# Nanobody replacements against a DUF6894 family protein

A lone phenylalanine on a strand, in a site that also holds leucines and acidic loop residues, marks this surface of a DUF6894 family protein from Bradyrhizobium sp. CCGB12.

Target sequence: MARHERIRVPLDSREMAMPEPPAPLPVFPGMTFFHFDLYDGNEDHTDEDGNDLPDVPAARRLAIEALGQMIIDAGVKDQHGLKAVTVRDARGEVLRVSANIIVSTP

Starting nanobody (VHH): EVQLVESGGGLVQAGESLRLSCAASGSIYIIQEMGWYRQPPGKQREGVAAIYDDGGTDYAESVKGRFAISKANAKNTVYLQMNSLRPEDTAVYYCKVKDLVRPYWGQGTQVTVSS

The two are predicted to dock like this:
Amino acid sequence: MARHERIRVPLDSREMAMPEPPAPLPVFPGMTFFHFDLYDGNEDHTDEDGNDLPDVPAARRLAIEALGQMIIDAGVKDQHGLKAVTVRDARGEVLRVSANIIVSTP
Amino acid sequence: EVQLVESGGGLVQAGESLRLSCAASGSIYIIQEMGWYRQPPGKQREGVAAIYDDGGTDYAESVKGRFAISKANAKNTVYLQMNSLRPEDTAVYYCKVKDLVRPYWGQGTQVTVSS
Repeated sequence: MARHERIRVPLDSREMAMPEPPAPLPVFPGMTFFHFDLYDGNEDHTDEDGNDLPDVPAARRLAIEALGQMIIDAGVKDQHGLKAVTVRDARGEVLRVSANIIVSTP
Repeated sequence: EVQLVESGGGLVQAGESLRLSCAASGSIYIIQEMGWYRQPPGKQREGVAAIYDDGGTDYAESVKGRFAISKANAKNTVYLQMNSLRPEDTAVYYCKVKDLVRPYWGQGTQVTVSS
């Protein structure tokens, strides 16, 4: 978790109010900006803010963790079916992790 | 659905302290940042303090040394300890929680500091 350093925007320059057209988020050279889009089996949740991460393995680990939390939520809500996390960078989809919850009864 | 519930605001005299709390509930996907913003009367909302997933913190210059941000990960709760309050700290204080996907904002809690 603490192994990769996030680029941090100074607090005084942070978003003051919802929602002007977004200024481009600061991107620090040498980091890659990833977006995590979630499909919870019912809705898509598009990540418009993004996250600076050092590499694809770091993004993959977070995507798998997010998928796990969606599965936990699905259990609480008794939801079944496909869950997915799609990771994008500036060039498009980098990776996708998914799980399909299937309930079978004898 | 994510809900943020702020508490701990109120009316105090200059020099006194307050502690704000913000509890997040619902489907939150890997918290990256928690923080506090404030909107003074007639002014734009400004950042106050932030705490990140690695435990790092940032503070506005106007509050350094007086305010302390902390969190309880098991409770998805962020706190702001506000000491040595001044009339210029008067504002509505908003909690922010950012997960992997998006920021969430609280409804705000009023802090009023009288001289």

Every structure and effect described here was computed by a model rather than measured. Numbering runs sequentially along each chain, not by an antibody scheme. All replacements were in the binder, whose variable loops are CDR1, CDR2 and CDR3. Each trial was made from, and compared with, the best design so far, called the current lead. The first lead was the starting nanobody, which the model could not place reliably on the target.

## Trial 1: Asp54Glu and Gly56Ala

These CDR2 replacements lengthened an acid and added a methyl group at positions with no established contacts. Predicted affinity was about the same. The placement stayed uncertain, and neither was kept.

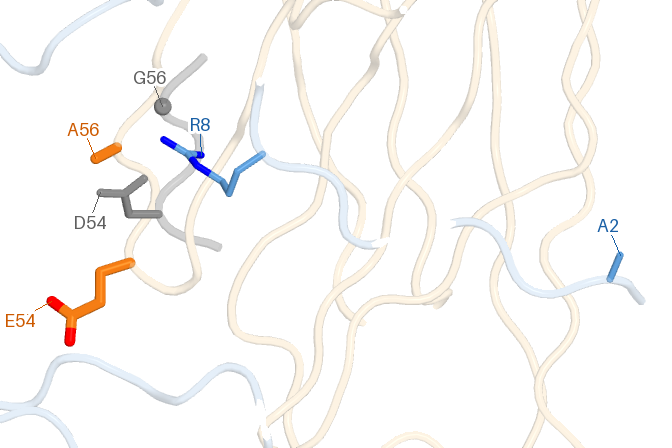
Asp54Glu and Gly56Ala, with old side chains in gray, new ones in orange, and target Ala2 and Arg8 in blue. Only one of the repeated predictions is pictured each time, with dashes for its possible hydrogen bonds; some don't hold up in repeat predictions, and the text doesn't count them.

## Trial 2: Asp54Tyr

Asp54, with no known partner, became a neutral aromatic. By the model, this variant was about as likely to bind. It too lacked a dependable pose, and Asp54 stayed.

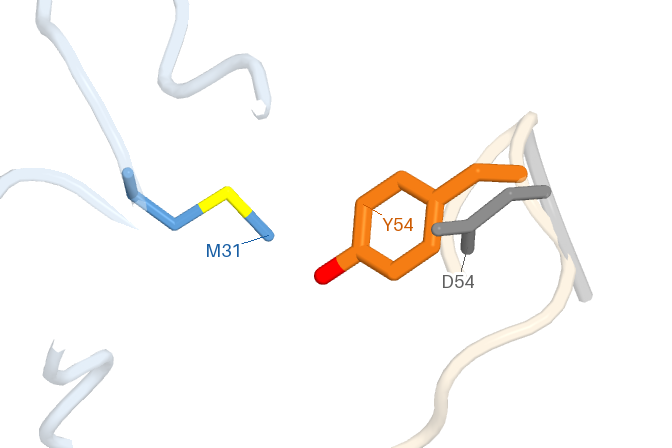
Asp54Tyr with target Met31, the old binder overlaid on the new pose.

## Trial 3: Gln32Lys and Gly56Pro

CDR1 gained a positive charge and CDR2 a rigid proline, replacing residues without assignable contacts. Predicted affinity hardly moved. No clear binding mode emerged, so the current lead stood.

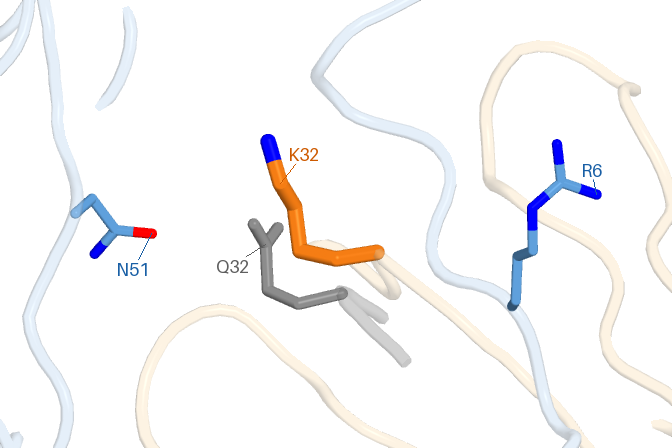
Gln32Lys with target Arg6 and Asn51.

## Trial 4: Lys98Thr

Lys98 in CDR3, its partners unknown, gave way to a short, neutral threonine. The result was a poorer predicted binder and was dropped. With neither design placed reliably, contacts could not explain why.

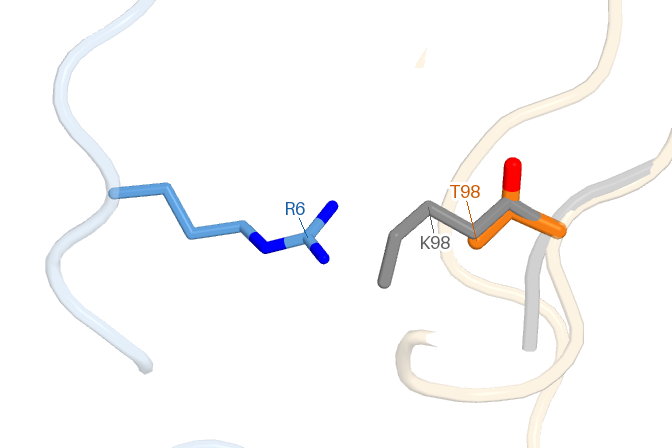
Lys98Thr with target Arg6, the old binder overlaid on the new pose.

## Trial 5: Leu100Arg

Arginine replaced Leu100, a hydrophobic CDR3 residue with no defined contacts. Predicted affinity decreased, and leucine stayed. The position may prefer a nonpolar side chain, though no trustworthy pose supported that inference.

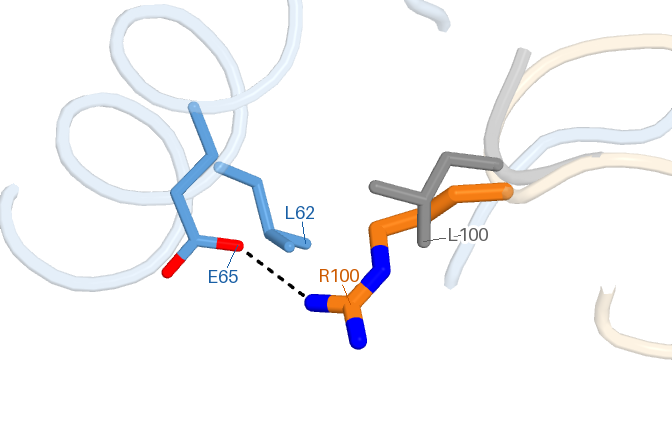
Leu100Arg with target Leu62 and Glu65, the old binder overlaid on the new pose.

## Trial 6: Tyr29Gly and Asp54Trp

This trial removed a ring from CDR1 and added one to CDR2, where contacts were likewise undefined. The variant was predicted to bind more weakly and was discarded. Its uncertain placement implicated neither replacement in particular.

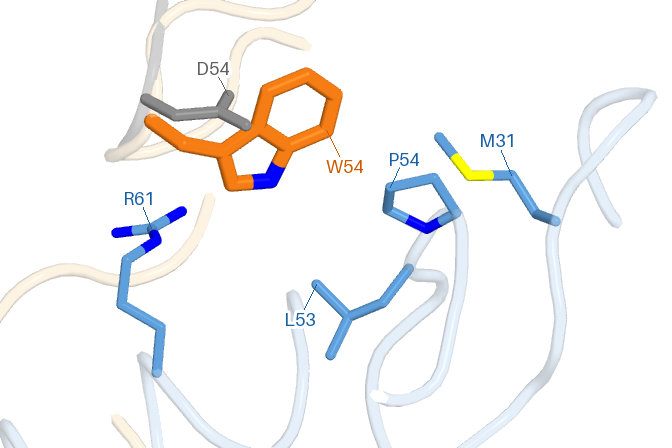
Asp54Trp with target Met31, Leu53, Pro54 and Arg61, the old binder overlaid on the new pose.

## Trial 7: Tyr52Val and Lys98Val

Valine replaced Tyr52 in CDR2 and Lys98 in CDR3, neither with established partners. Predicted affinity was lower, and the current lead stayed. No reliable pose appeared, but trial 4 suggested that losing lysine contributed.

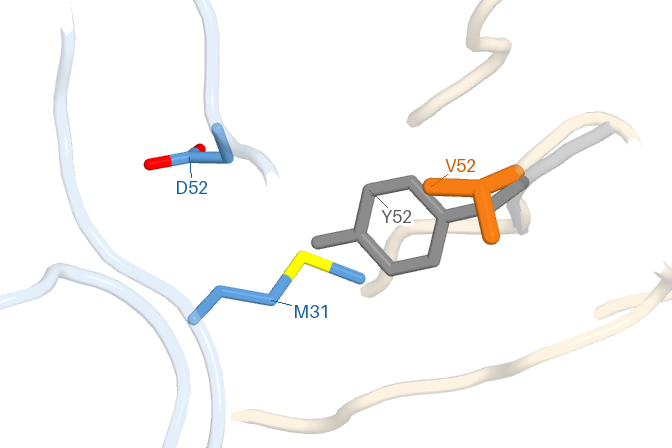
Tyr52Val with target Met31 and Asp52, the old binder overlaid on the new pose.

## Trial 8: Ile30Val

Ile30 in CDR1, also without assignable contacts, was shortened by one carbon. The variant was more likely to bind, by the model, and became the current lead. A credible pose now appeared, with Val30 against target helix residues Glu65 and Ala66 and a backbone hydrogen bond to target Gln69. Valine probably fitted where isoleucine crowded the helix.

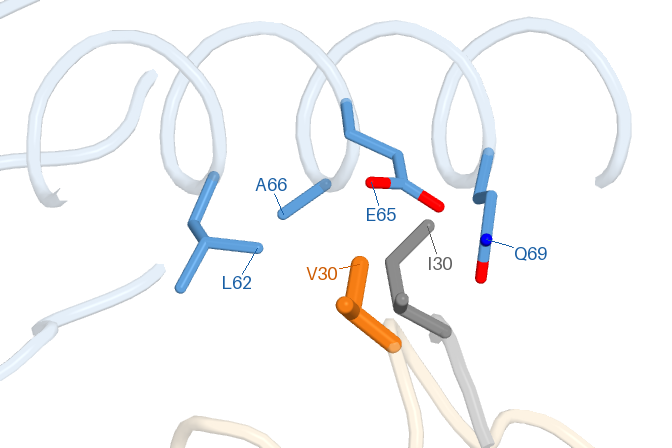
Ile30Val with target Leu62, Glu65, Ala66 and Gln69.

## Trial 9: Tyr52Asn and Lys98Arg

Asparagine replaced Tyr52, which had no lasting contact, and arginine replaced Lys98, which hydrogen-bonded to target Asn51. Predicted affinity decreased, so both were dropped. The pose became uncertain; arginine's broader head may have fitted poorly, but its effect was not isolated.

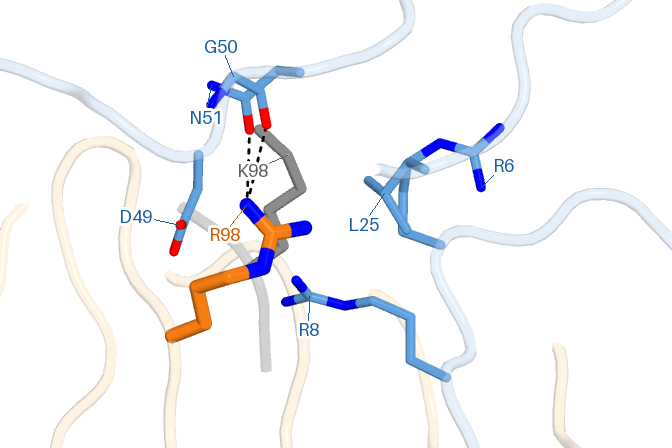
Lys98Arg with target residues including Asp49, Gly50 and Asn51.

## Trial 10: Tyr29Ala and Val101Ala

Tyr29 lay against target Leu38, Gln69 and Met70 and hydrogen-bonded to target Asp73, while Val101 in CDR3 touched target Leu38 and His45. Both became alanine. This far poorer predicted binder was rejected. It had no dependable pose, plausibly because too much nonpolar surface had gone.

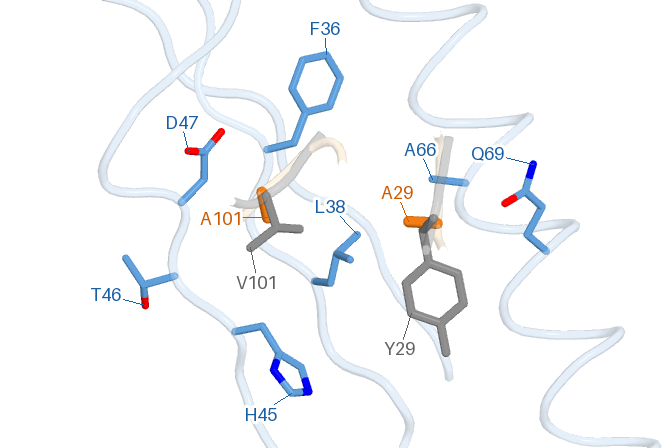
Tyr29Ala and Val101Ala overlaid on the earlier pose, with target residues including Leu38, His45 and Gln69.

## Trial 11: Ala50Arg

Ala50 in CDR2, which made no consistent target contact, became arginine. The variant was predicted to bind more weakly, and alanine stayed. The model could no longer place the binder. Lost side-chain contacts could not explain this, though added bulk or charge might.

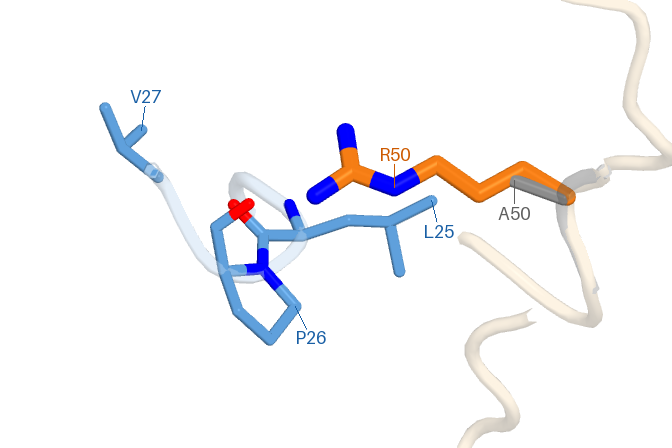
Ala50Arg overlaid on the earlier pose, with target Leu25, Pro26 and Val27.

## Trial 12: Tyr52Lys

Tyr52, still without a regular partner, became lysine. Predicted affinity was essentially unchanged, and the current lead stood. The pose shifted, but lysine found no partner either, suggesting that neither side chain contributed much.

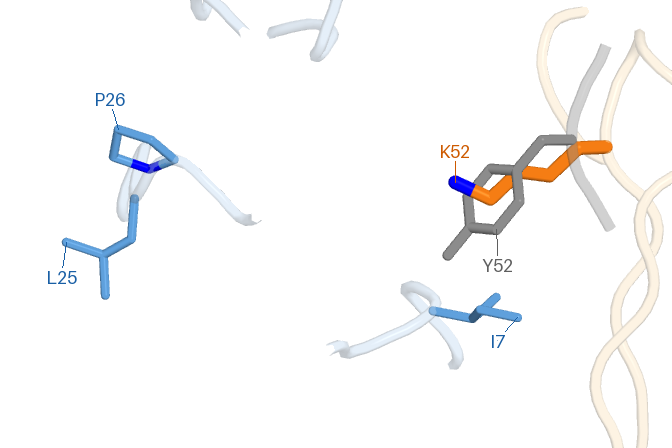
Tyr52Lys with target Ile7, Leu25 and Pro26.

## Trial 13: Gln32Arg and Tyr52Phe

Arginine replaced Gln32, which only grazed target Asn51 and Leu62, and the unengaged Tyr52 lost its hydroxyl. Predicted affinity increased, and both replacements were carried forward. In a shifted pose, Arg32 hydrogen-bonded to target Asn51 and Phe52 rested against target Arg8. Arginine's longer reach, the ring's new contact or both may have helped.

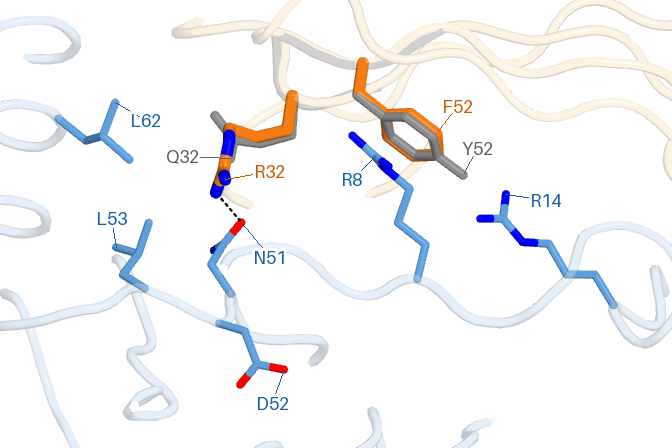
Gln32Arg and Tyr52Phe with target residues including Arg8, Asn51 and Leu62, the old binder overlaid on the new pose.

## Trial 14: Lys96Ser

Serine replaced Lys96, whose positive charge in CDR3 sat near that of target Arg14. The variant was less likely to bind, by the model, and was set aside.

Ser96 had no stable contact. Binder Arg45 now touched target Met18 and Lys98 hydrogen-bonded to the backbone of target Gly50, while Tyr29 lost its packing against target Asp73. These changes gave no clear explanation; lysine may have supported the loop's shape despite the apparent repulsion.

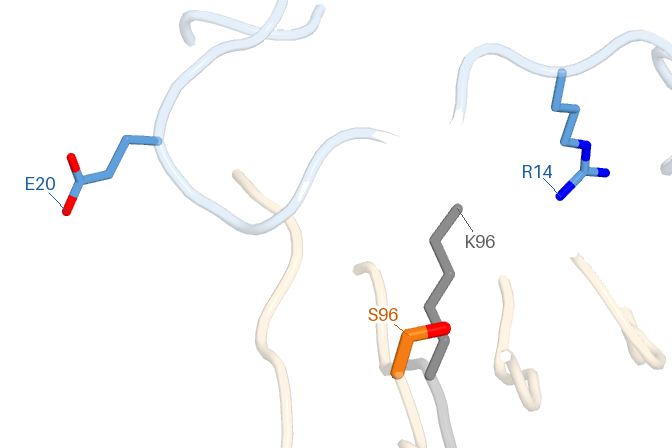
Lys96Ser with target Arg14 and Glu20.

## Trial 15: Leu100Asp and Pro103Arg

Leu100 nestled against target Phe36 and Leu62, with a backbone hydrogen bond to target Asn51, and Pro103 in CDR3 brushed target Asp49. They became aspartate and arginine, respectively. Predicted affinity was far lower, and neither was kept. The pose was lost. As trial 5 hinted, burying a charge at position 100 was probably costly, although removing proline may also have mattered.

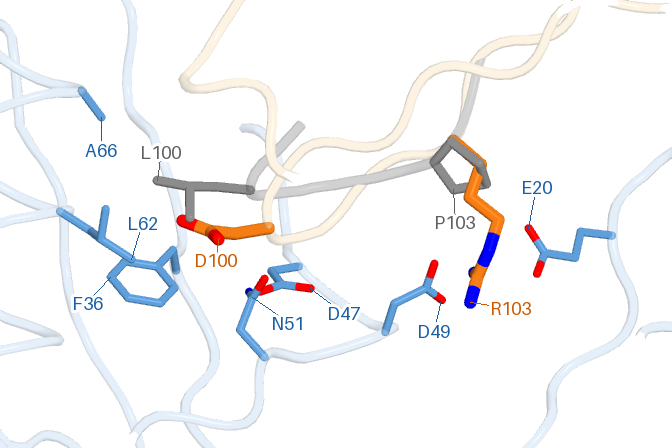
Leu100Asp and Pro103Arg overlaid on the earlier pose, with target residues including Phe36, Asp49 and Leu62.

## Trial 16: Arg102Gly

Glycine replaced Arg102 in CDR3, which only skimmed target His45, Thr46 and Asp49. The variant was predicted to bind more tightly and became the current lead. Gly102 made just glancing contact with target Asp49, but Lys98 gained a salt bridge to that acid and Pro103 settled against it. Removing a bulky side chain apparently let its neighbours engage.

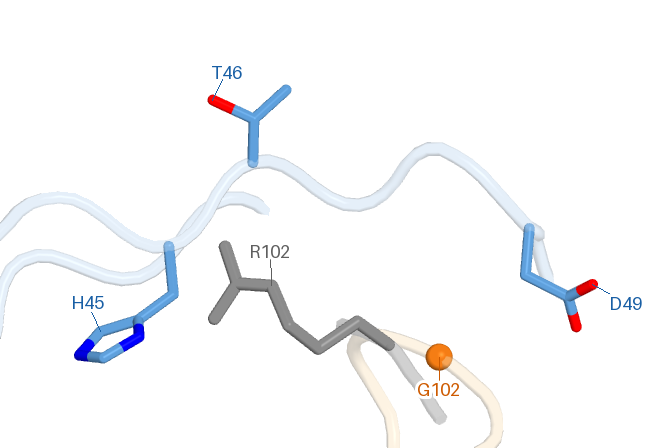
Arg102Gly with target His45, Thr46 and Asp49.

## Trial 17: Tyr29Gly and Val30Gly

Tyr29 touched target Leu38, Gln69, Met70 and Asp73, hydrogen-bonding to the last, and Val30 kept its contacts from trial 8. Both became glycine. By the model, the variant was far less likely to bind, and it was discarded. No reliable pose remained, probably because glycines offered little packing and loosened CDR1.

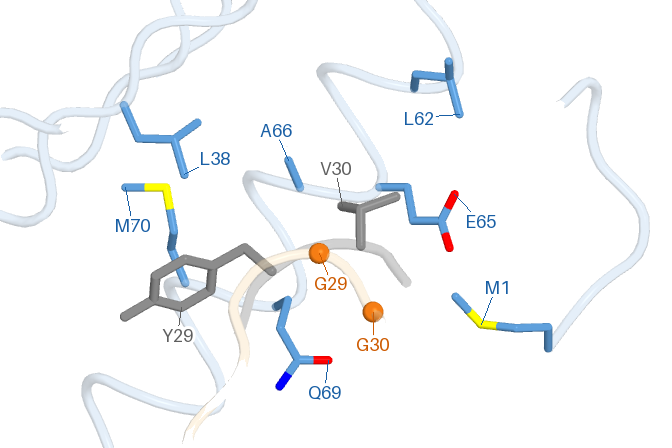
Tyr29Gly and Val30Gly with target residues including Leu38, Glu65, Ala66, Gln69 and Met70.

## Trial 18: Tyr29Phe and Leu100Ile

Tyr29, hydrogen-bonded to target Asp73, lost its hydroxyl, and Leu100, on target Phe36 and Leu62, became isoleucine. The pair gave a better predicted binder and was carried forward.

Phe29 lay against target Leu38, His45 and Met70, Ile100 retained leucine's contacts, and Val30 reached target Leu62. Hydrogen bonds were lost between position 29 and target Asp73, Ser27 and target Lys77, and Val30 and target Gln69. A closer nonpolar fit may have outweighed them, but neither replacement could be credited alone.

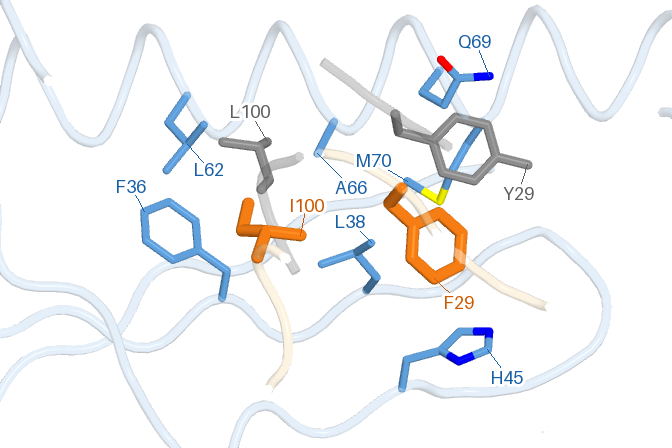
Tyr29Phe and Leu100Ile with target residues including Phe36, Leu38, His45, Leu62 and Met70.

## Trial 19: Val101Gly

Val101, resting on target Leu38 and Asp47, became glycine. Predicted affinity stayed about level, and valine was retained. Gly101 only brushed the target, and the pose moved. Ser27 gained hydrogen bonds to target Asp73 and Lys77, Phe29 traded target His45 for Gln69, and Val30 left target Leu62. Gains may have offset losses. This tolerance pointed to Tyr29Ala as the likelier problem in trial 10, although the surrounding sequence differed.

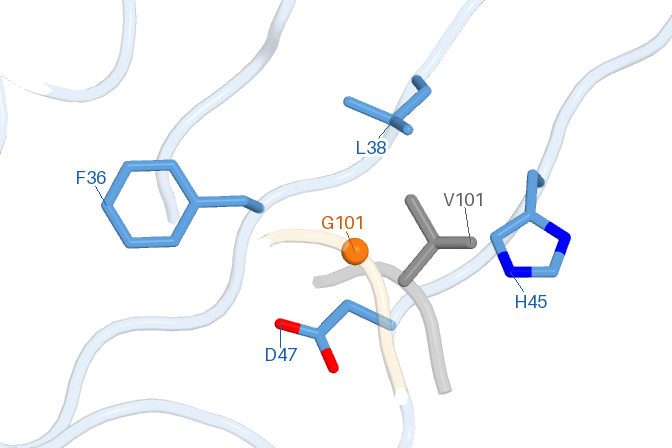
Val101Gly with target Phe36, Leu38, His45 and Asp47.

## The final design and what the target wants

The best design came from trial 18 and carried Tyr29Phe, Ile30Val, Gln32Arg, Tyr52Phe, Leu100Ile and Arg102Gly. It was a far better predicted binder than the start, with a confidently modelled interface.

Final sequence: EVQLVESGGGLVQAGESLRLSCAASGSIFVIREMGWYRQPPGKQREGVAAIFDDGGTDYAESVKGRFAISKANAKNTVYLQMNSLRPEDTAVYYCKVKDIVGPYWGQGTQVTVSS

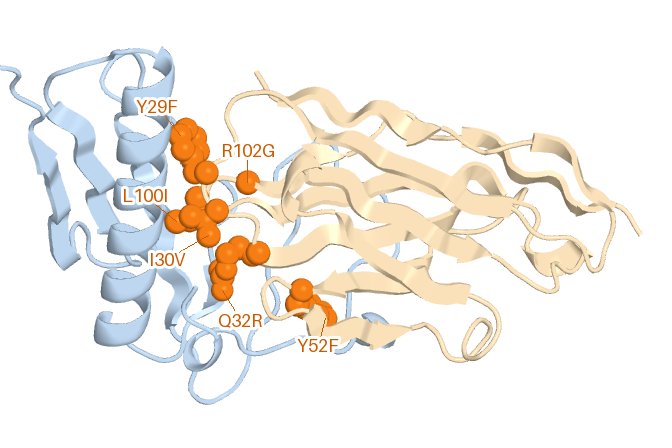
The final complex, with the target pale blue, the binder pale orange and side chains that differ from the start as orange spheres.

The predictions favored a nonpolar core built from CDR1 and CDR3. It comprised an aromatic ring at binder position 29 against target Leu38, His45 and Met70, a compact valine at 30 against the target helix, and a branched hydrophobic residue at 100 on target Phe36 and Leu62.

Around that core, they favored long, positive side chains: Arg32 reached target Asn51, and Lys98 engaged target Asp49 and the Gly50 backbone, apparently helped by glycine at 102. Further packing came from Phe52, now on target Arg6, framework Arg45 on target Met16, Pro103 on target Asp49, and the more dispensable Val101.

The predictions argued against stripping positions 29 and 30 of their side chains, placing a charge at 100 or arginine at 50, replacing Lys98, or exchanging Lys96 for serine merely because it sat near a like charge.